Scientist: The target is the penicillinase repressor from Gammaproteobacteria: MKPNATELVILKILWRQAPRTGKEIHVEIESKLNWSYSSTRKTLERMCEKGYLAEQKQGNKKIYTATLAKVPTLALYAQEFAKQVMELDAPLPVAMFSDSNLIEADELDELEAMLNSLANNDKRDPE

The starting binder is: GPRRLRRVRRRVADAARRPPGSGSARALRAFLRRIDRRRAAGDDDDDDDDELEMFANIAIILFQ

Structure prediction before any mutation:
Amino acid sequence: MKPNATELVILKILWRQAPRTGKEIHVEIESKLNWSYSSTRKTLERMCEKGYLAEQKQGNKKIYTATLAKVPTLALYAQEFAKQVMELDAPLPVAMFSDSNLIEADELDELEAMLNSLANNDKRDPE
Amino acid sequence: GPRRLRRVRRRVADAARRPPGSGSARALRAFLRRIDRRRAAGDDDDDDDDELEMFANIAIILFQ
């Protein structure tokens, strides 16, 4: 289960501040993706169907939260990036994220633990 | 296509402009090498170009 780049932009918005209405999400996306509110709404609906977001009513509006947790989701992307782009047999060093705007400094330890766990499941090293 | 890969490479190169020794710059420069290998192979598969652009967007998100 892996969001595409557009869906990741939406998740990034919600990981920083949630819940948000569709209009609030669209205002932030509009400056980055130059697409219509209709496109934003359709994307939000598809993401809910995929299980990436949860939708709730608040009064007469719909609000959204991210169902995918930030650090586990980023760990999957980082693992695939290490394999497919950097052609590493080992996890990315988390120092590569040290100047990232997406991951807080206190989240780096959690990310490292998840990357090590994913690598162990993938390789199954004998002792 | 070739124009699309040049745009993708340009976006990654711009994002990789950071102080020497930065971990994020190293990761993005490794991605530039991957793009250049794809271009040298002459592969004109649109699905491969879609996948490569997806990785470029994700790399920029991860390492900015």

Colleague: Every structure and outcome here is a computed prediction, with no experimental confirmation.

Scientist: The first candidate has Pro20Arg in a binder loop and Phe31Leu in helix 2. The starting binder has no reliable placement, so neither old residue has known contacts. Which way does affinity shift?

Colleague: Sharply upward, by prediction, making this the current lead. Arg20 meets the target's Asp99 and hydrogen-bonds to Asn101, while Leu31 rests against the target's Phe81 and Val85. Both pairings suit the chemistry, but their contributions can't be separated.

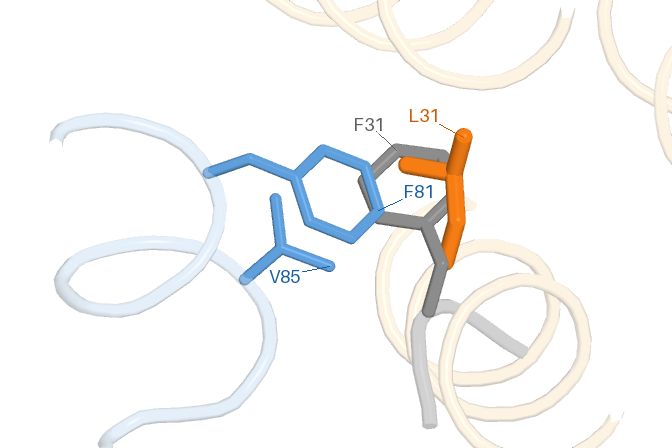
Phe31Leu beside the target's Phe81 and Val85, with the old side chain gray, the new one orange and target residues blue. These views use one predicted model apiece and draw its polar contacts as dashes; only those that persist from model to model count as bonds in the text.

Scientist: How would you categorise Ala27Phe with Met54Gln? Ala27, in helix 2, touches the target's Phe81 and Met86; Met54, in helix 3, touches its Ala5 and Tyr77.

Colleague: Affinity-reducing, as modelled. Phe27 reaches the target's Phe81, Leu92 and Met96, but Gln54 finds no stable partner. The binder shifts, and its Arg20, Arg26 and Leu31 lose contacts.

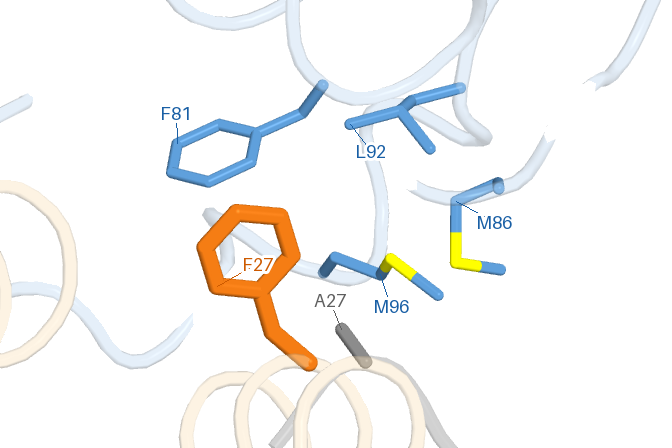
Ala27Phe with the target's Phe81, Met86, Leu92 and Met96.

Scientist: What happens to recognition if Gly23Pro joins those two mutations? Gly23, in helix 2, only grazes the target's Met96.

Colleague: Predicted recognition suffers relative to the current lead. Pro23 lies against the target's Ala95, Met96 and Asp99, but the binder again shifts and sheds those contacts. New contacts apparently don't make up for the displaced ones.

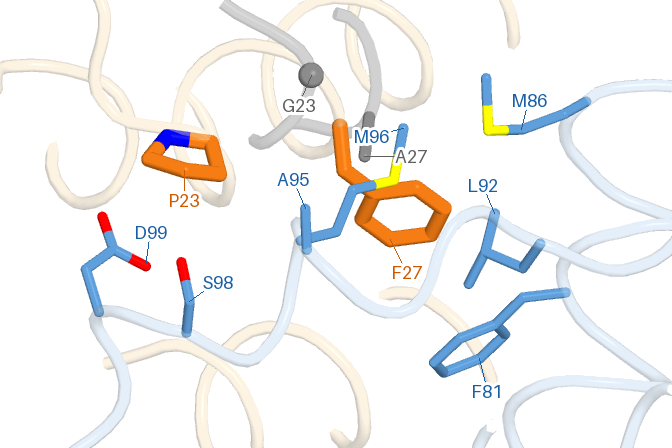
Ala27Phe and Gly23Pro near the target's Phe81, Ala95, Met96 and Asp99.

Scientist: Is binding lower or higher after Ile58Leu and Leu62Ala, in helix 3? Ile58 touches the target's Tyr77 and Phe81, and Leu62 its Leu74, Ala78 and Phe97.

Colleague: Much lower, the prediction says. Leu58 keeps only the target's Tyr77, and Ala62 just a backbone hydrogen bond to Ser100. Lost hydrophobic packing is the likely cause, though either mutation could contribute.

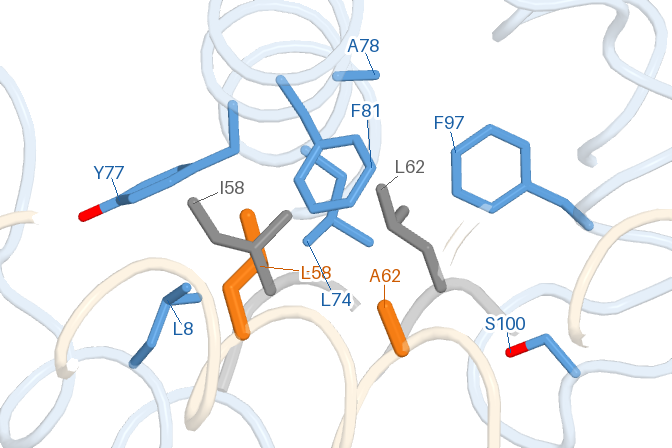
Leu62Ala and Ile58Leu among the target's Leu74, Tyr77, Phe81 and Phe97.

Scientist: Should I expect a boost from Met54Gln alone, replacing the side chain against the target's Ala5 and Tyr77?

Colleague: No, expect a decline. Gln54 hydrogen-bonds to the backbone of the target's Ala5 but leaves Tyr77. A polar amide probably suits that surface less than methionine does.

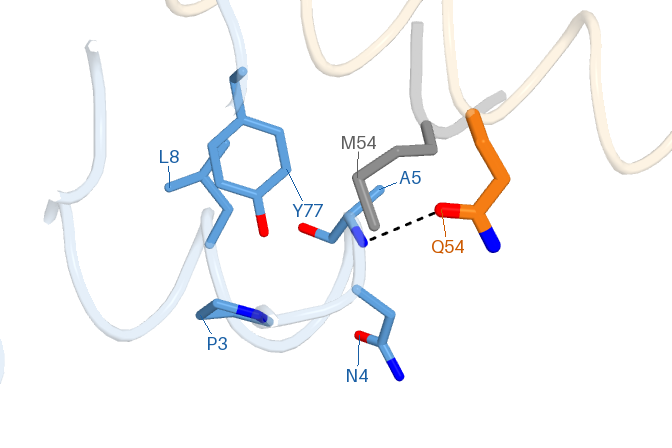
Met54Gln near the target's Ala5 and Tyr77.

Scientist: Does Phe55Trp hurt or help? Phe55, in helix 3, lies against the target's Glu80, Phe81, Gln84 and Val85.

Colleague: Neither, in the prediction, so the current lead stays. Trp55 covers similar ground and hydrogen-bonds to the target's Gln84, while the binder shifts and trades contacts elsewhere. The site seems to tolerate a larger aromatic.

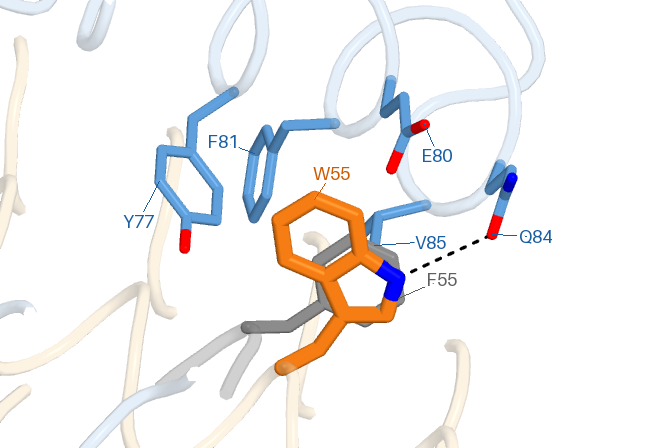
Phe55Trp with the target's Glu80, Phe81, Gln84 and Val85.

Scientist: Predict the direction for Gly23Pro and Ala27Phe, with Met54 retained. The old residues sit by the target's Met96, and by its Phe81 and Met86, respectively.

Colleague: Downward; affinity likely drops. Phe27 spreads over the target's Phe81, Val85, Met86, Leu92 and Met96, yet the binder's Arg20, Arg26 and Leu31 lose contacts again. The bulky ring may be pushing the helix aside.

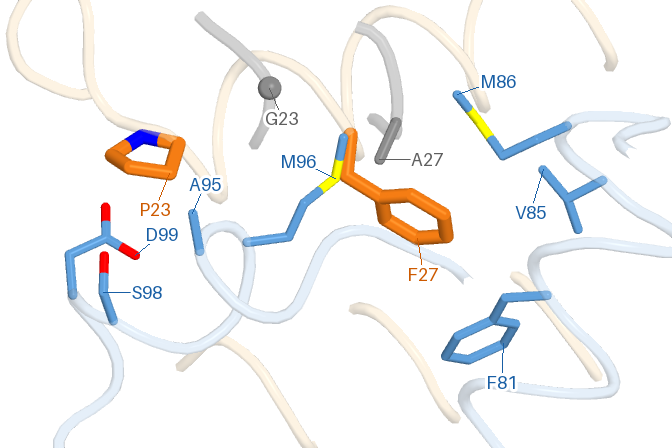
Ala27Phe and Gly23Pro near the target's Phe81, Val85, Met86 and Met96.

Scientist: Categorise Pro19Ala with Ala27Phe. Pro19, in helix 1, has no lasting target contact, while Ala27 meets the target's Phe81 and Met86.

Colleague: Predicted to be affinity-reducing. Ala19 stays clear of the target, and Phe27 adds the target's Val85 and Met96. The same shift and losses recur, suggesting that this binder accommodates the ring poorly.

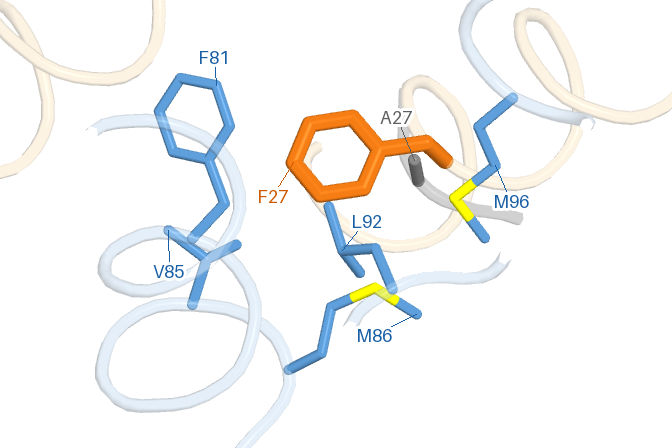
Ala27Phe with the target's Phe81, Val85, Met86 and Met96.

Scientist: How does recognition respond to Gly23Pro, Ala27Phe and Leu28Phe together? Unlike Gly23 and Ala27, their helix 2 neighbour Leu28 has no regular target contact.

Colleague: Modelled recognition improves, and all three enter the current lead. Pro23 touches the target's Ala95, and Phe27 its Phe81, Val85, Met86 and Met96. The binder shifts, with its Ser22 and Ser24 hydrogen-bonding to the target's Asp99. The other two mutations fared worse without Leu28Phe, so it makes the difference here. Phe28 has no regular target contact either; perhaps it acts through the binder's own packing.

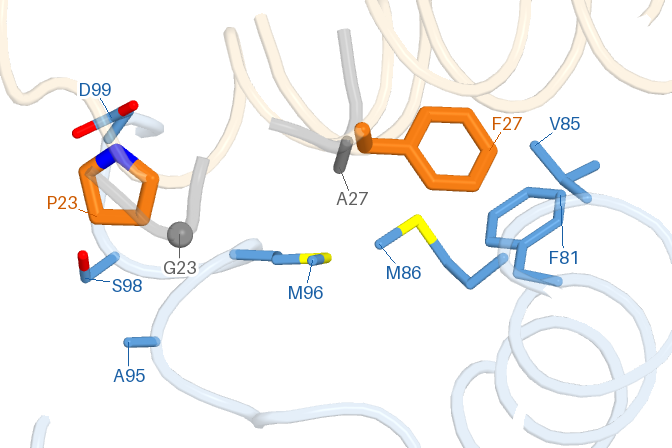
Ala27Phe and Gly23Pro beside the target's Phe81, Met86, Ala95 and Met96.

Scientist: Is binding lower or higher with Arg18Lys and Phe55Val? Arg18, in helix 1, forms a salt bridge with the target's Asp99, and Phe55 still spans its Glu80, Phe81, Gln84 and Val85.

Colleague: Lower, as computed. Lys18 only brushes the target's Asp99, and Val55 retains just Phe81. Both the lost salt bridge and the reduced coverage could matter.

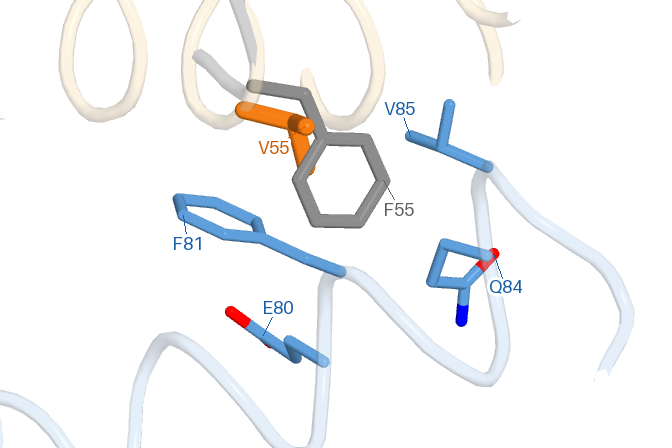
Phe55Val beside the target's Glu80, Phe81, Gln84 and Val85.

Scientist: Should Phe63Ile boost binding? Phe63, in helix 3, nestles among the target's Phe81, Met96 and Phe97.

Colleague: No, a steep decline is predicted. Ile63 keeps those partners, so its contacts alone don't explain it. A smaller, branched side chain may fill this aromatic pocket less well than a flat ring.

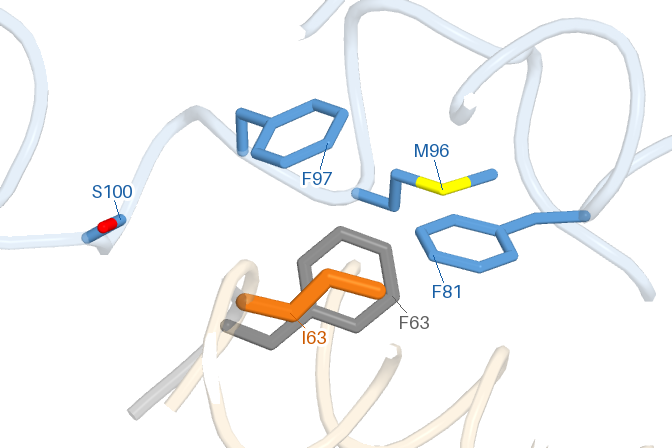
Phe63Ile among the target's Phe81, Met96 and Phe97.

Scientist: Say whether Ala59Met hurts or helps. Ala59, in helix 3, faces the target's Phe81.

Colleague: It hurts predicted binding. Met59 gains no new partner, and helix 2 contacts rearrange, with the binder's Arg26 leaving the target's Met86. There may be little room for a long side chain.

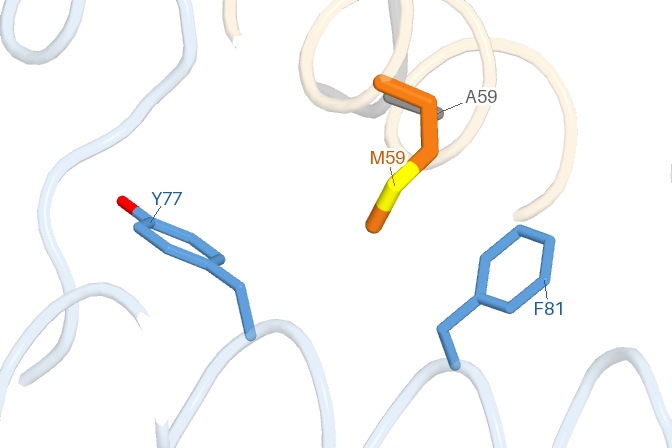
Ala59Met near the target's Tyr77 and Phe81.

Scientist: Which way does affinity go with Ser24Asn, Arg26Ile and Leu62Glu? In helix 2, Ser24 hydrogen-bonds to the target's Asp99 and Arg26 lies along its Met86 and Met96. Leu62 sits among the target's Leu8, Leu74, Tyr77, Phe81, Phe97 and Leu102.

Colleague: Far downward in the prediction, and the binder can no longer be placed reliably. A charge in that hydrophobic pocket is a plausible cause, but no mutation is isolated.

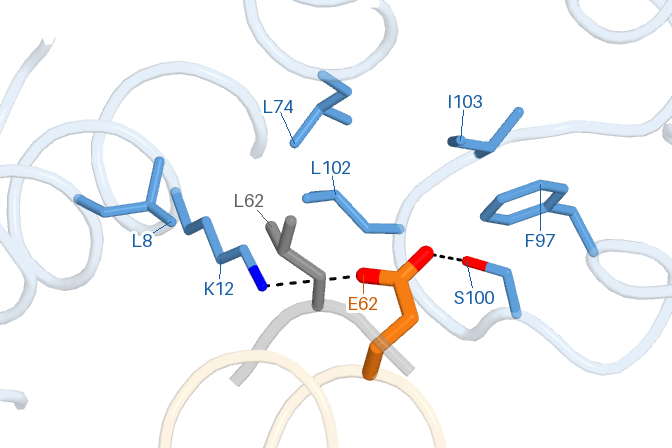
Leu62Glu with the target's Leu8, Leu74, Phe97 and Leu102.

Scientist: How would you class Pro19Ala alone, where the proline still has no lasting target contact?

Colleague: Affinity-enhancing, by prediction, so it joins the current lead. Ala19 also stays off the target, while the binder's Ser24 trades the target's Asp99 for Met96. The contacts don't explain the gain. Removing proline may relax helix 1, though that wasn't enough in the earlier pairing with Ala27Phe.

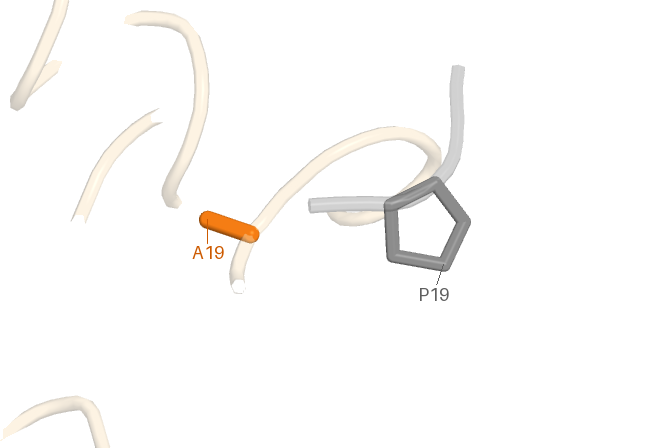
Pro19Ala, with the old binder laid onto the new pose and no target residue close enough to draw.

Scientist: What does Arg3Glu do to recognition? Arg3, early in helix 1, has no stable target partner.

Colleague: Predicted recognition looks essentially the same, and the mutation isn't kept. Glu3 has no partner either, so the charge reversal probably falls outside the interface.

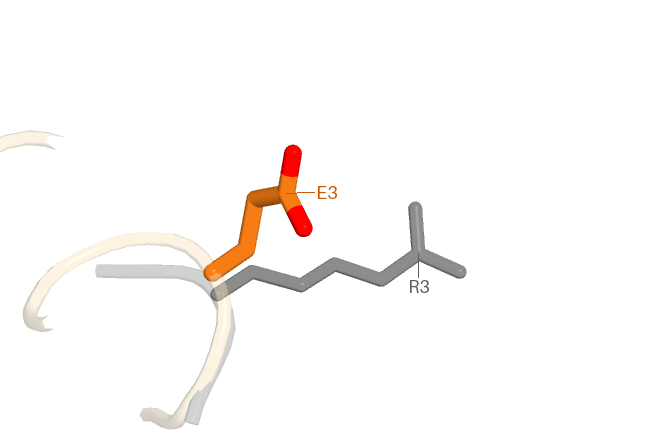
Arg3Glu, with no target residue near enough to show.

Scientist: Is binding lower or higher with Arg3Glu plus Asp48Glu? Asp48, in helix 3, likewise lacks a regular target contact.

Colleague: Neither; it is computed to be about the same, and the current lead stands. Neither glutamate engages the target, and position 48 keeps its charge.

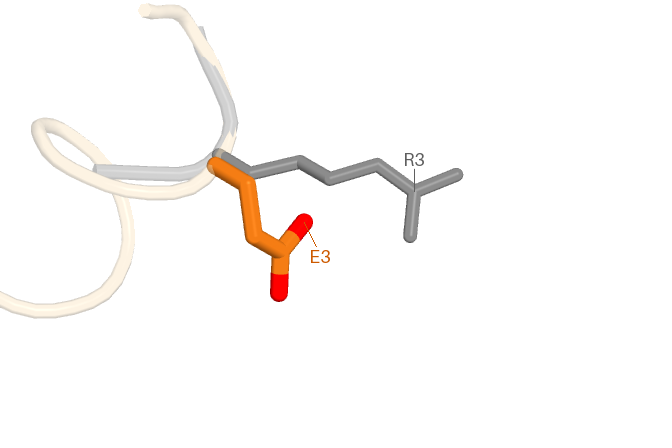
Arg3Glu in the double mutant, with no target residue in drawing range.

Scientist: Should I expect a boost from Phe27Trp, Ile58Leu and Leu62Ser? On the target, Phe27 covers Phe81, Val85, Met86 and Met96; Ile58 meets Ala5, Leu8, Tyr77 and Phe81; and Leu62 meets Leu8, Leu74, Tyr77 and Phe97.

Colleague: No, expect a large decline. The binder shifts, and Trp27 reaches the target's Ala78, Leu92 and Phe97 but leaves Val85 and Met86. Leu58 keeps only the target's Tyr77, and Ser62 makes only backbone hydrogen bonds, to Ser100 and Asn101. Lost helix 3 packing probably contributes.

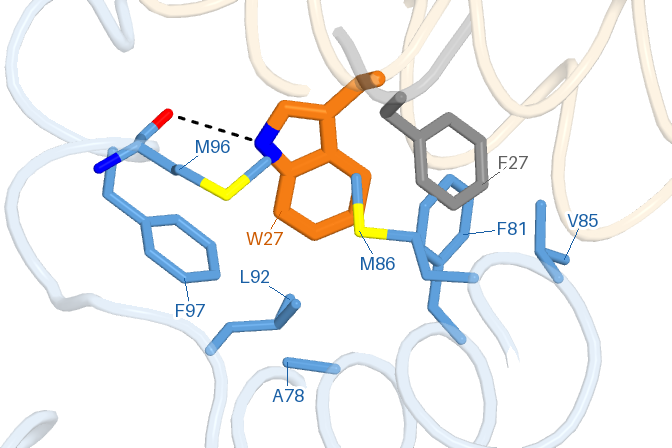
Phe27Trp among the target's Phe81, Leu92, Met96 and Phe97.

Scientist: Does Phe27Trp with Gln64Tyr hurt or help? Phe27 has the same partners, and Gln64, at the binder's tip, just skims the target's Ser100.

Colleague: It hurts predicted binding badly. Trp27 hydrogen-bonds to the backbone of the target's Met96 but again abandons Val85 and Met86, while Tyr64 only grazes the target's Lys12 and Asn101. Tryptophan may be too bulky here, although it never appears alone.

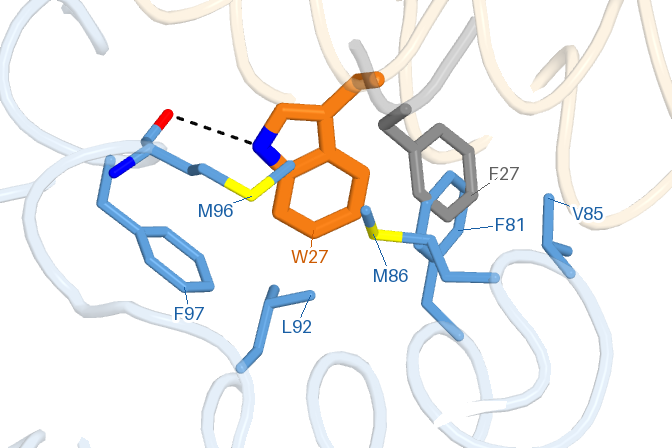
Phe27Trp near the target's Phe81, Val85, Met86 and Met96.

Scientist: Which design comes out best overall?

Colleague: The one carrying Pro19Ala, Pro20Arg, Gly23Pro, Ala27Phe, Leu28Phe and Phe31Leu. It has a confidently modelled interface and far better predicted binding than the start. Its sequence is: GPRRLRRVRRRVADAARRARGSPSARFFRALLRRIDRRRAAGDDDDDDDDELEMFANIAIILFQ

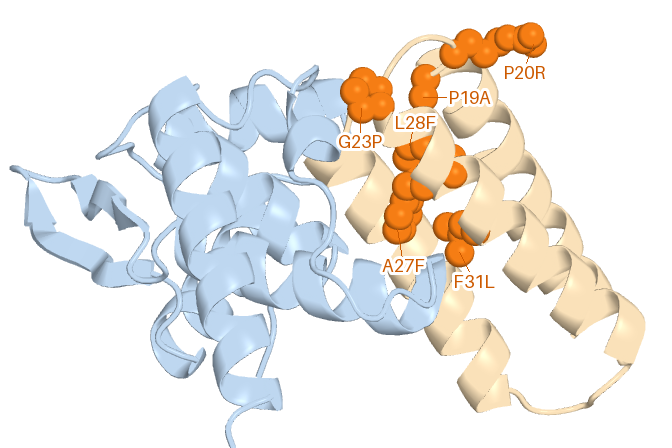
The whole final complex, with the target pale blue, the binder pale orange and side chains that differ from the start as orange spheres.

Scientist: What does this target want from a binder?

Colleague: The predictions favor hydrophobic coverage by two helices around the target's Phe81. In the binder's helix 3, they favor an aromatic at 55 over the target's Gln84 and Val85, a small alanine at 59, and phenylalanine at 63 against the target's Met96 and Phe97. The binder's Ile58, Ile61 and Leu62 cover the patch formed by the target's Ala5, Leu8, Val9, Leu74 and Tyr77.

In helix 2, they favor Leu31 against the target's Val85, and Phe27 over its Met86 and Met96, with Pro23 and Phe28 alongside. At the rim, the binder's Arg34 hydrogen-bonds to the backbone of the target's Gln84, and Arg37 pairs with its Glu87, though neither is varied.

They argue against isoleucine at 63, methionine at 59 and glutamine at 54. On evidence from combined mutations only, they also disfavor small or polar residues at 62, leucine at 58, valine at 55 and tryptophan at 27.